# Side-chain replacements in a minibinder against a thioesterase domain-containing protein

The target is a thioesterase domain-containing protein from the Terrabacteria group.

Target sequence: MTSREQNIRQAFEGDPYANAQGFRITEVTETEITVSLIVRDDQINFHGGTHGGVLFSLADCAFSLASNAHGDPAVAIDTHLAITSPSGAGDELTATAREMTLGRSLATYRVDVARGDGRIVGLFTGTVFVRSAGG

Starting binder sequence: GPEIFLHVTVFYDPDEDKPRVDVSYLVREDGRDRFGFIDAYDLEEEVAKFKNLPPEVLAAVRAALAERGLELPD

The predicted pose of the binder on its target:
Amino acid sequence: MTSREQNIRQAFEGDPYANAQGFRITEVTETEITVSLIVRDDQINFHGGTHGGVLFSLADCAFSLASNAHGDPAVAIDTHLAITSPSGAGDELTATAREMTLGRSLATYRVDVARGDGRIVGLFTGTVFVRSAGG
Amino acid sequence: GPEIFLHVTVFYDPDEDKPRVDVSYLVREDGRDRFGFIDAYDLEEEVAKFKNLPPEVLAAVRAALAERGLELPD
């Protein structure tokens, strides 16, 4: 197991919110992290679809794992979620995070949240400020 | 026509003298999703990255940049 994968799994183990929501890491590759959820009945909104907060939190979990995988402190400075299709209880959602840019101190990640049929239900971007050295 | 989801972000990185521009998009047409991501630290030097965008996405990117006082060269 690489140090990257160790960092990811350790961070996830230490995230009580993600674990309580039923999120699970389902894939870790050199370039991608997938966090998955089977949407529960207590995770739907008053319209009967997946609660927007659940969808955001799933994508944010994948983003946080990816952005902190290098071991350096990384502070989120911007996130955005577009909700692009409906989903609901019983759906398996997969949030796959990828590092898109590596600037000097900014790194941007994209997280695509897909339904079991492959439809994208969430398009998420997040940017962190990376503190690699004490100044 | 196609359904388009677009997010354009401009970051002012203190270690750079020009802002970074990020474009995240999804184009949904005929039940198919096509999505992409572009970043640029220098709009003039990197304009070629933007020329391959779907035309309607490129138009929206130009409009969003203009609102921020930024211009994507022809």

All structures and binding outcomes here are computed predictions, untested by experiment.

## Trial 1. F11->L

Following F11->L, the binder is predicted to bind more strongly. In binder strand 1, phenylalanine lies against target I77, D78 and T127, whereas leucine retains only T127. Binder S24 gains contacts with target R110 and T125, so the smaller side chain may let the neighbouring strand settle better. This variant becomes the working design.

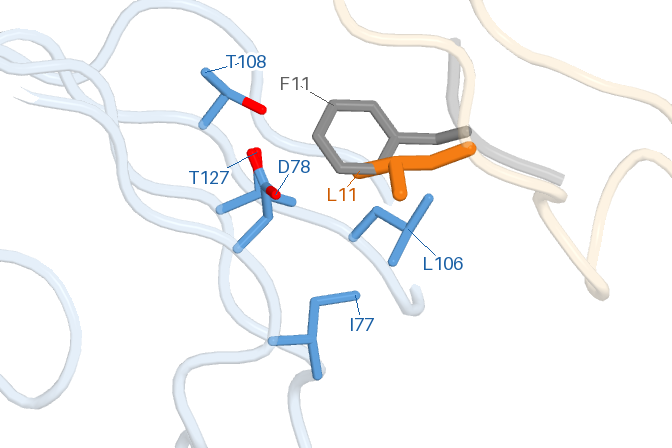
F11->L beside target I77, D78 and T127, with the old side chain gray, the new one orange and target residues blue. These views use one predicted model apiece and draw its polar contacts as dashes; the description keeps to bonds found in a majority of the models.

## Trial 2. G36->S

The computed verdict on G36->S is detrimental. This strand 3 position keeps its backbone hydrogen bond to target R110, but serine adds no contact, and binder S24 loses its packing against target T125. There may be little room for a side chain here, and glycine stays.

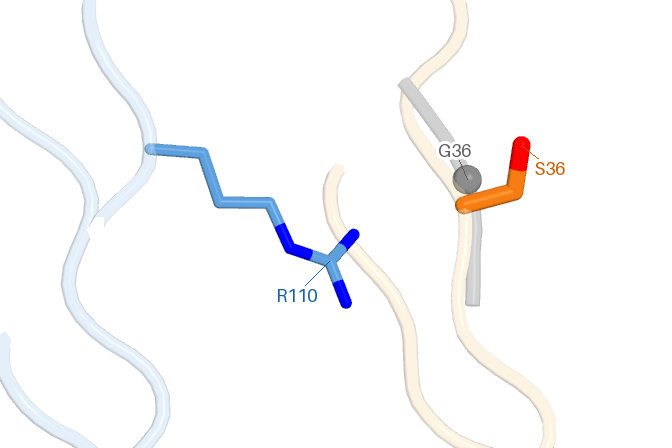
G36->S beside target R110.

## Trial 3. R28->D

Relative to the working design, R28->D is predicted to disfavor complex formation. The strand 2 arginine hydrogen-bonds to target S85 and the backbones of T84 and I120, despite the nearby positive charge of target R119. Aspartate trades these bonds for a salt bridge to R119, apparently a poor exchange. Arginine is retained.

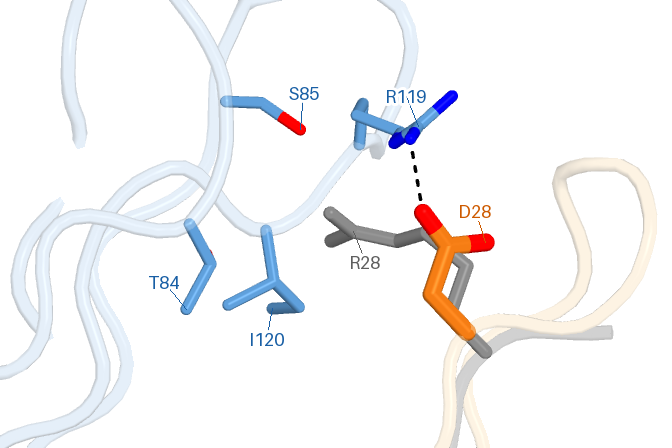
R28->D with target T84, S85, R119 and I120.

## Trial 4. S24->D

In the S24->D mutant, predicted binding is diminished. The strand 2 serine hydrogen-bonds to target R110 and T125. Aspartate keeps the T125 bond, forms a salt bridge with R110 and touches target L123, but binder D22 loses its hydrogen bond to target T108. That loss, or the cost of burying a charge, may outweigh the gains. Serine stays.

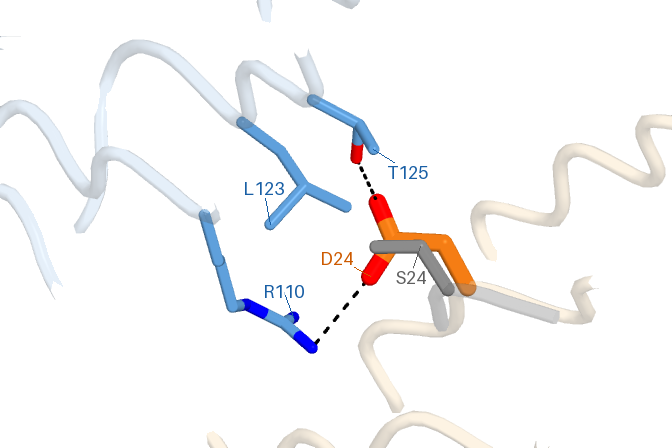
S24->D among target R110, L123 and T125.

## Trial 5. D33->W

With D33->W, modelled binding moves sharply downward. The strand 3 aspartate rests against target I120 and hydrogen-bonds to its backbone. The tryptophan variant cannot be placed reliably on the target, so excess bulk is only a possible explanation. The replacement is dropped.

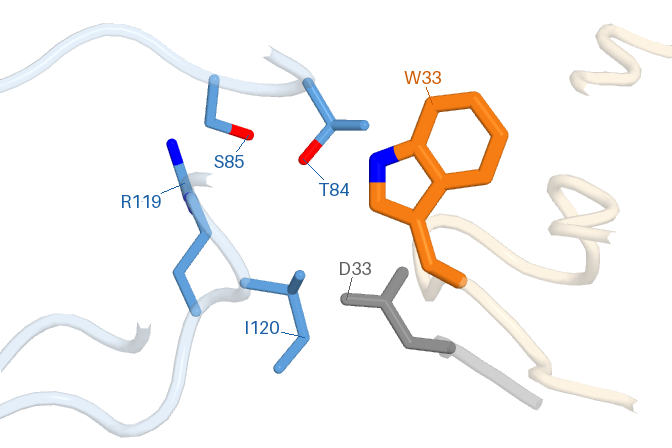
D33->W with target T84, S85, R119 and I120.

## Trial 6. D22->N

Following D22->N, the binder is expected to bind more weakly. The strand 2 aspartate hydrogen-bonds to target T108, while asparagine only grazes T108, T125 and T127. Contacts shift elsewhere: binder H7 gains a hydrogen bond to target H80, but binder D15 loses its salt bridge to target R104. Similar size appears insufficient to replace the carboxylate, and D22 stays.

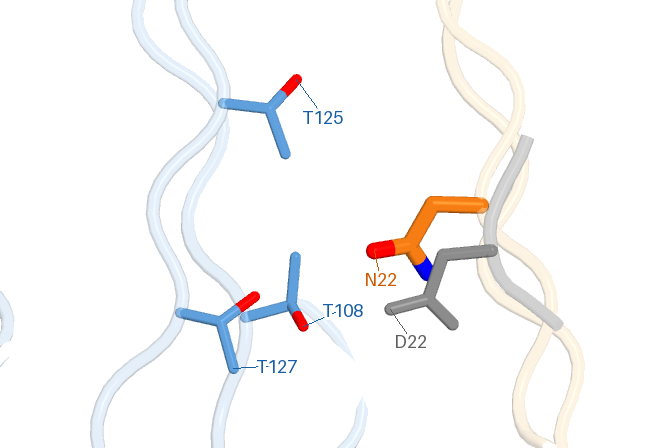
D22->N near target T108, T125 and T127.

## Trial 7. D13->E

The D13->E variant is computed to be inconsequential. In strand 1, glutamate keeps the contact with target L106 and reaches G103 and the backbones of R104 and S105. Binder P14 and D15 lose contacts with that same target loop, so the changes plausibly cancel. The working design keeps D13.

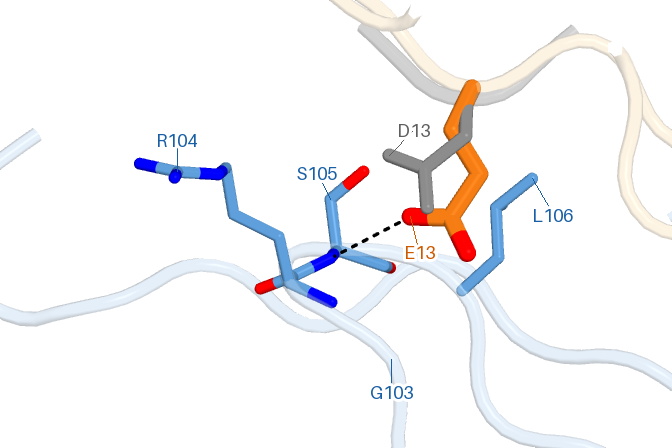
D13->E alongside target G103, R104, S105 and L106.

## Trial 8. D39->S

Compared with the working design, D39->S seems to leave predicted complex formation unaffected. The strand 3 aspartate sits against target T101, which serine merely brushes. The acid therefore appears to contribute little here, and the replacement is not carried forward.

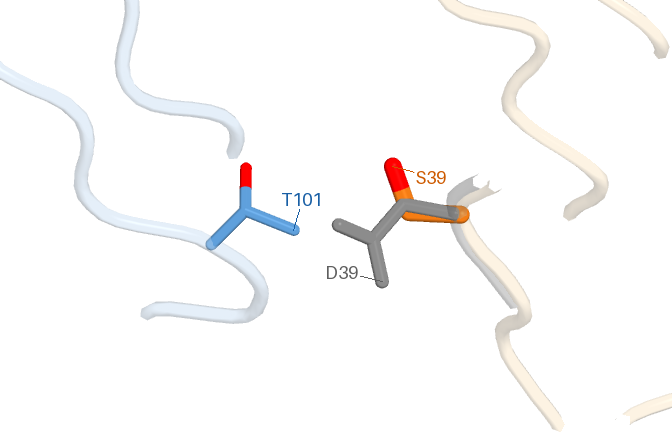
D39->S next to target T101.

## Trial 9. D22->T

The D22->T mutant shows diminished binding in the prediction. Threonine loses the hydrogen bond to target T108 and, as with asparagine, bonds from binder D15 to target S105 and from binder S24 to target T125 also disappear. New contacts elsewhere apparently fail to compensate, and aspartate remains.

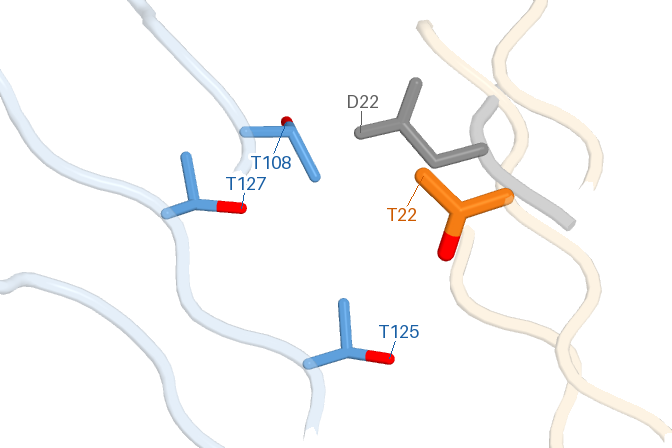
D22->T with target T108, T125 and T127.

## Trial 10. F35->L

For F35->L, the direction of predicted binding is upward. In strand 3, phenylalanine leans on target R110, whereas leucine meets target D112. Binder S24 and Y25 lose hydrogen bonds to R110, so the contacts do not readily explain the gain. L35 joins L11 in the working design.

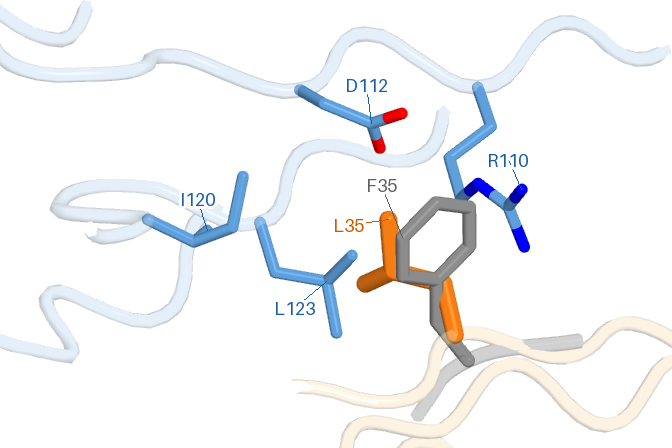
F35->L among target R110, D112, I120 and L123.

## Trial 11. L11->M

Following L11->M, the binder is predicted to bind about as strongly as before. Methionine keeps target T127 and also reaches I77, D78 and L106. Phenylalanine likewise touches more of the target than leucine does, so broader contact alone seems to bring no benefit here. Leucine is kept.

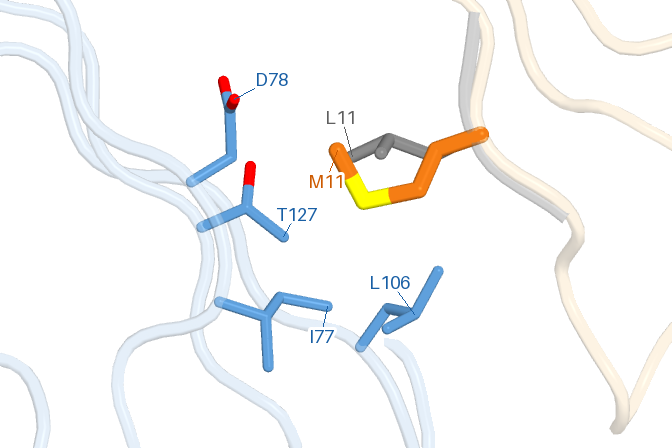
L11->M beside target I77, D78, L106 and T127.

## Trial 12. L26->K

The prediction for L26->K is strongly detrimental. The strand 2 leucine lies against target T84 and I120, and lysine keeps both contacts while adding a hydrogen bond to T84. Lost contacts cannot account for the result; a plausible cost is placing a charge against nonpolar I120. Leucine stays.

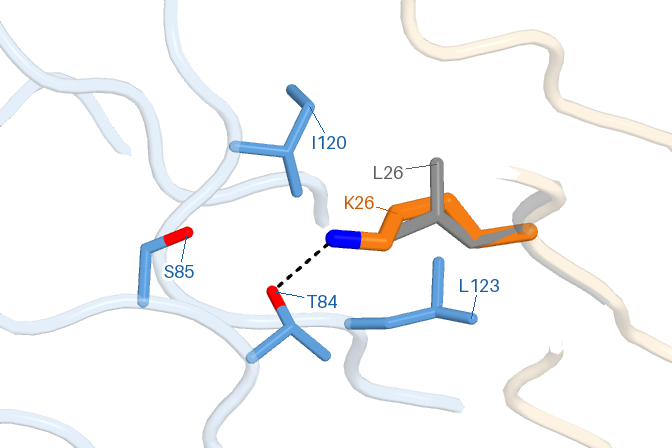
L26->K with target T84, S85, I120 and L123.

## Trial 13. F37->I

Relative to the working design, F37->I is expected to disfavor complex formation greatly. The strand 3 phenylalanine spans target M100 and T108, but isoleucine reaches only M100, and binder L35 loses contact with target D112. The shorter, branched side chain probably cannot cover the surface that the ring does. F37 is retained.

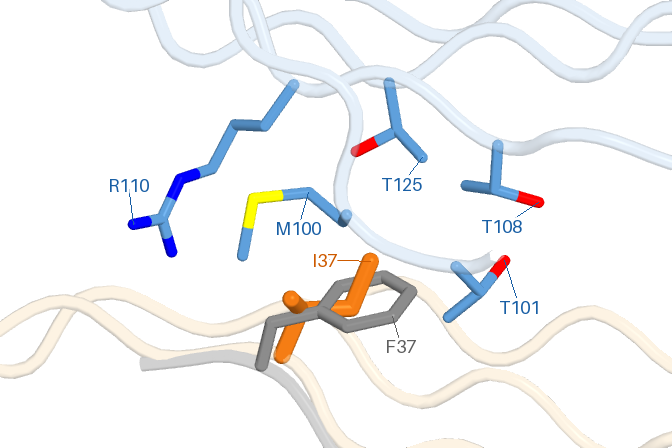
F37->I near target M100, T108, R110 and T125.

## Trial 14. D39->I

In the D39->I mutant, modelled binding is enhanced. Aspartate here makes only marginal contact with target T101, while isoleucine fits against both M100 and T101. Among shifts elsewhere, binder S24 exchanges its hydrogen bond to target T125 for one to R110. Since serine makes little difference, added nonpolar contact is a likelier cause than charge removal. I39 enters the working design.

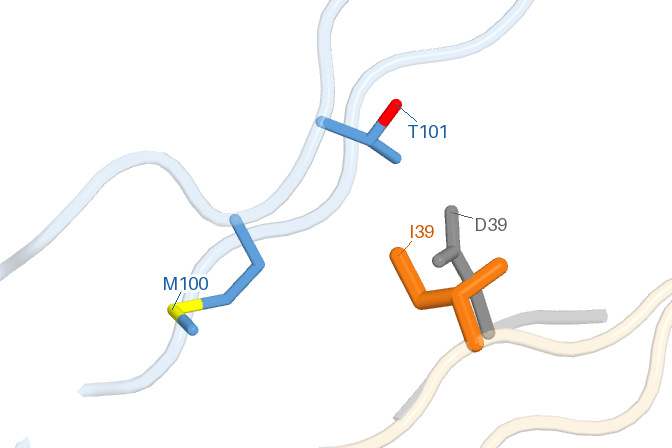
D39->I beside target M100 and T101.

## Trial 15. R28->E

R28->E shifts predicted binding downward. Like aspartate, glutamate forms a salt bridge with target R119 but gives up the hydrogen bonds to T84, S85 and I120. Binder H7 also loses its bond to target H80. Both acids suggest that arginine's reach and hydrogen-bond donors matter more than charge pairing, and R28 stays.

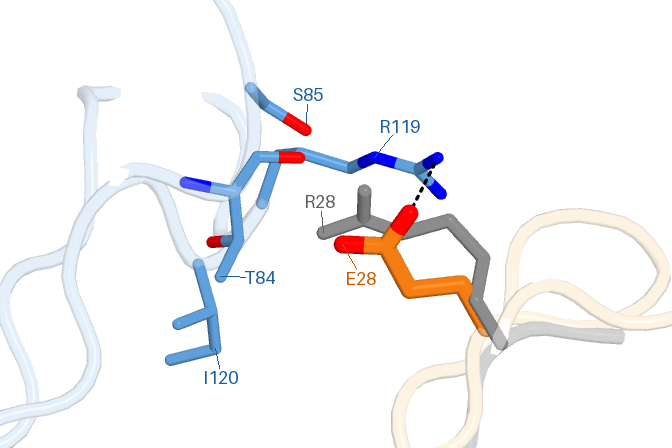
R28->E among target T84, S85, R119 and I120.

## Trial 16. R20->T

Following R20->T, the binder is predicted to bind far more weakly. The strand 2 arginine hydrogen-bonds to target T108, whereas threonine finds no lasting partner. Binder D15 also loses its bonds to the backbones of target R104 and S105, suggesting that arginine helps hold the adjacent binder loop against the target. R20 is kept.

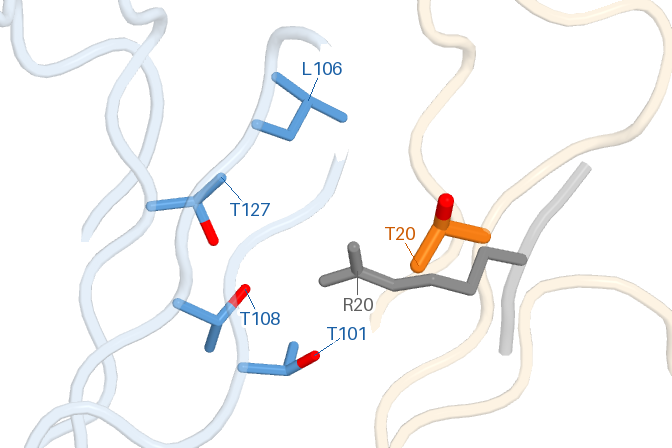
R20->T with target T101, L106, T108 and T127.

## Trial 17. T9->N

The computed effect of T9->N is inconsequential. The strand 1 threonine only skims target D78, and asparagine forms a hydrogen bond to it. Binder H7 loses its bond to target H80, which may offset the gain. The working design keeps T9.

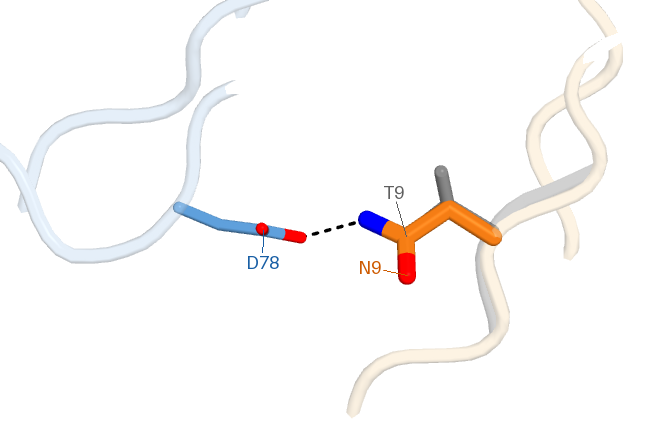
T9->N next to target D78.

## Trial 18. D22->Y

Against the working design, D22->Y is predicted to disfavor complex formation severely. Aspartate now contacts target T108 only lightly, yet the tyrosine variant yields no trustworthy bound arrangement. Together with asparagine and threonine, this suggests that the site prefers a small, charged side chain. D22 remains.

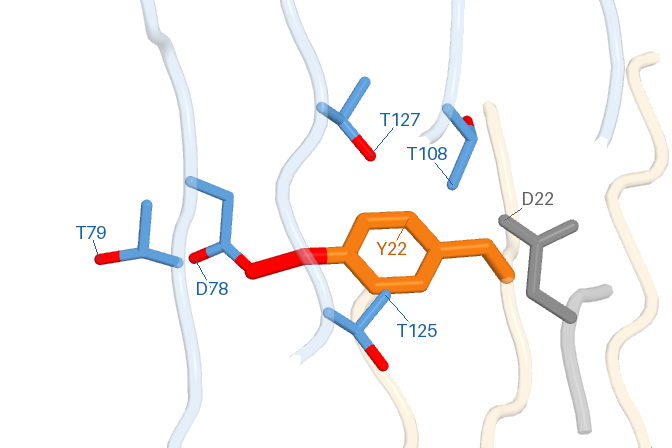
D22->Y with target D78, T79, T108, T125 and T127.

## The final design and the target's preferences

The best design combines F11->L + F35->L + D39->I. Its interface is modelled with confidence, and its predicted binding is far better than that of the starting binder.

Final binder sequence: GPEIFLHVTVLYDPDEDKPRVDVSYLVREDGRDRLGFIIAYDLEEEVAKFKNLPPEVLAAVRAALAERGLELPD

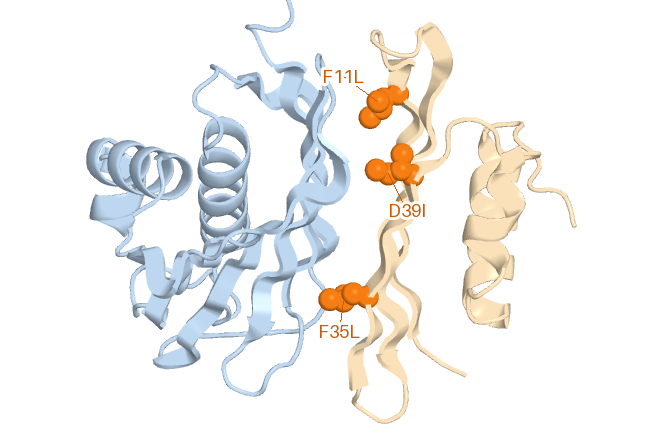
The final complex, with the target pale blue, the binder pale orange and the changed side chains L11, L35 and I39 as orange spheres.

The predictions favor a binder that lays well-sized nonpolar side chains across the target's strands. These are leucine at 26 against target I120, leucine at 35 against D112 and I120, phenylalanine at 37 across M100, T108, R110 and T125, and isoleucine at 39 against M100 and T101. At binder position 11, leucine or methionine is preferred to phenylalanine.

They also favor specific polar partners: binder R20 for target T108, binder R28 for target T84, S85 and I120, and binder D33 for the I120 backbone. Binder D15 engages target R104 and S105, and binder F5 and H7 meet target T84 and H80, although no trial varies these positions. Binder D22, S24 and G36 are best left as they are, while positions 9 and 13 tolerate the conservative replacements tried.

The predictions argue against bulky aromatics at 22 and 33, lysine at 26, shorter branched side chains at 20 and 37, and acids at 24 and 28, even though those acids form salt bridges with target arginines.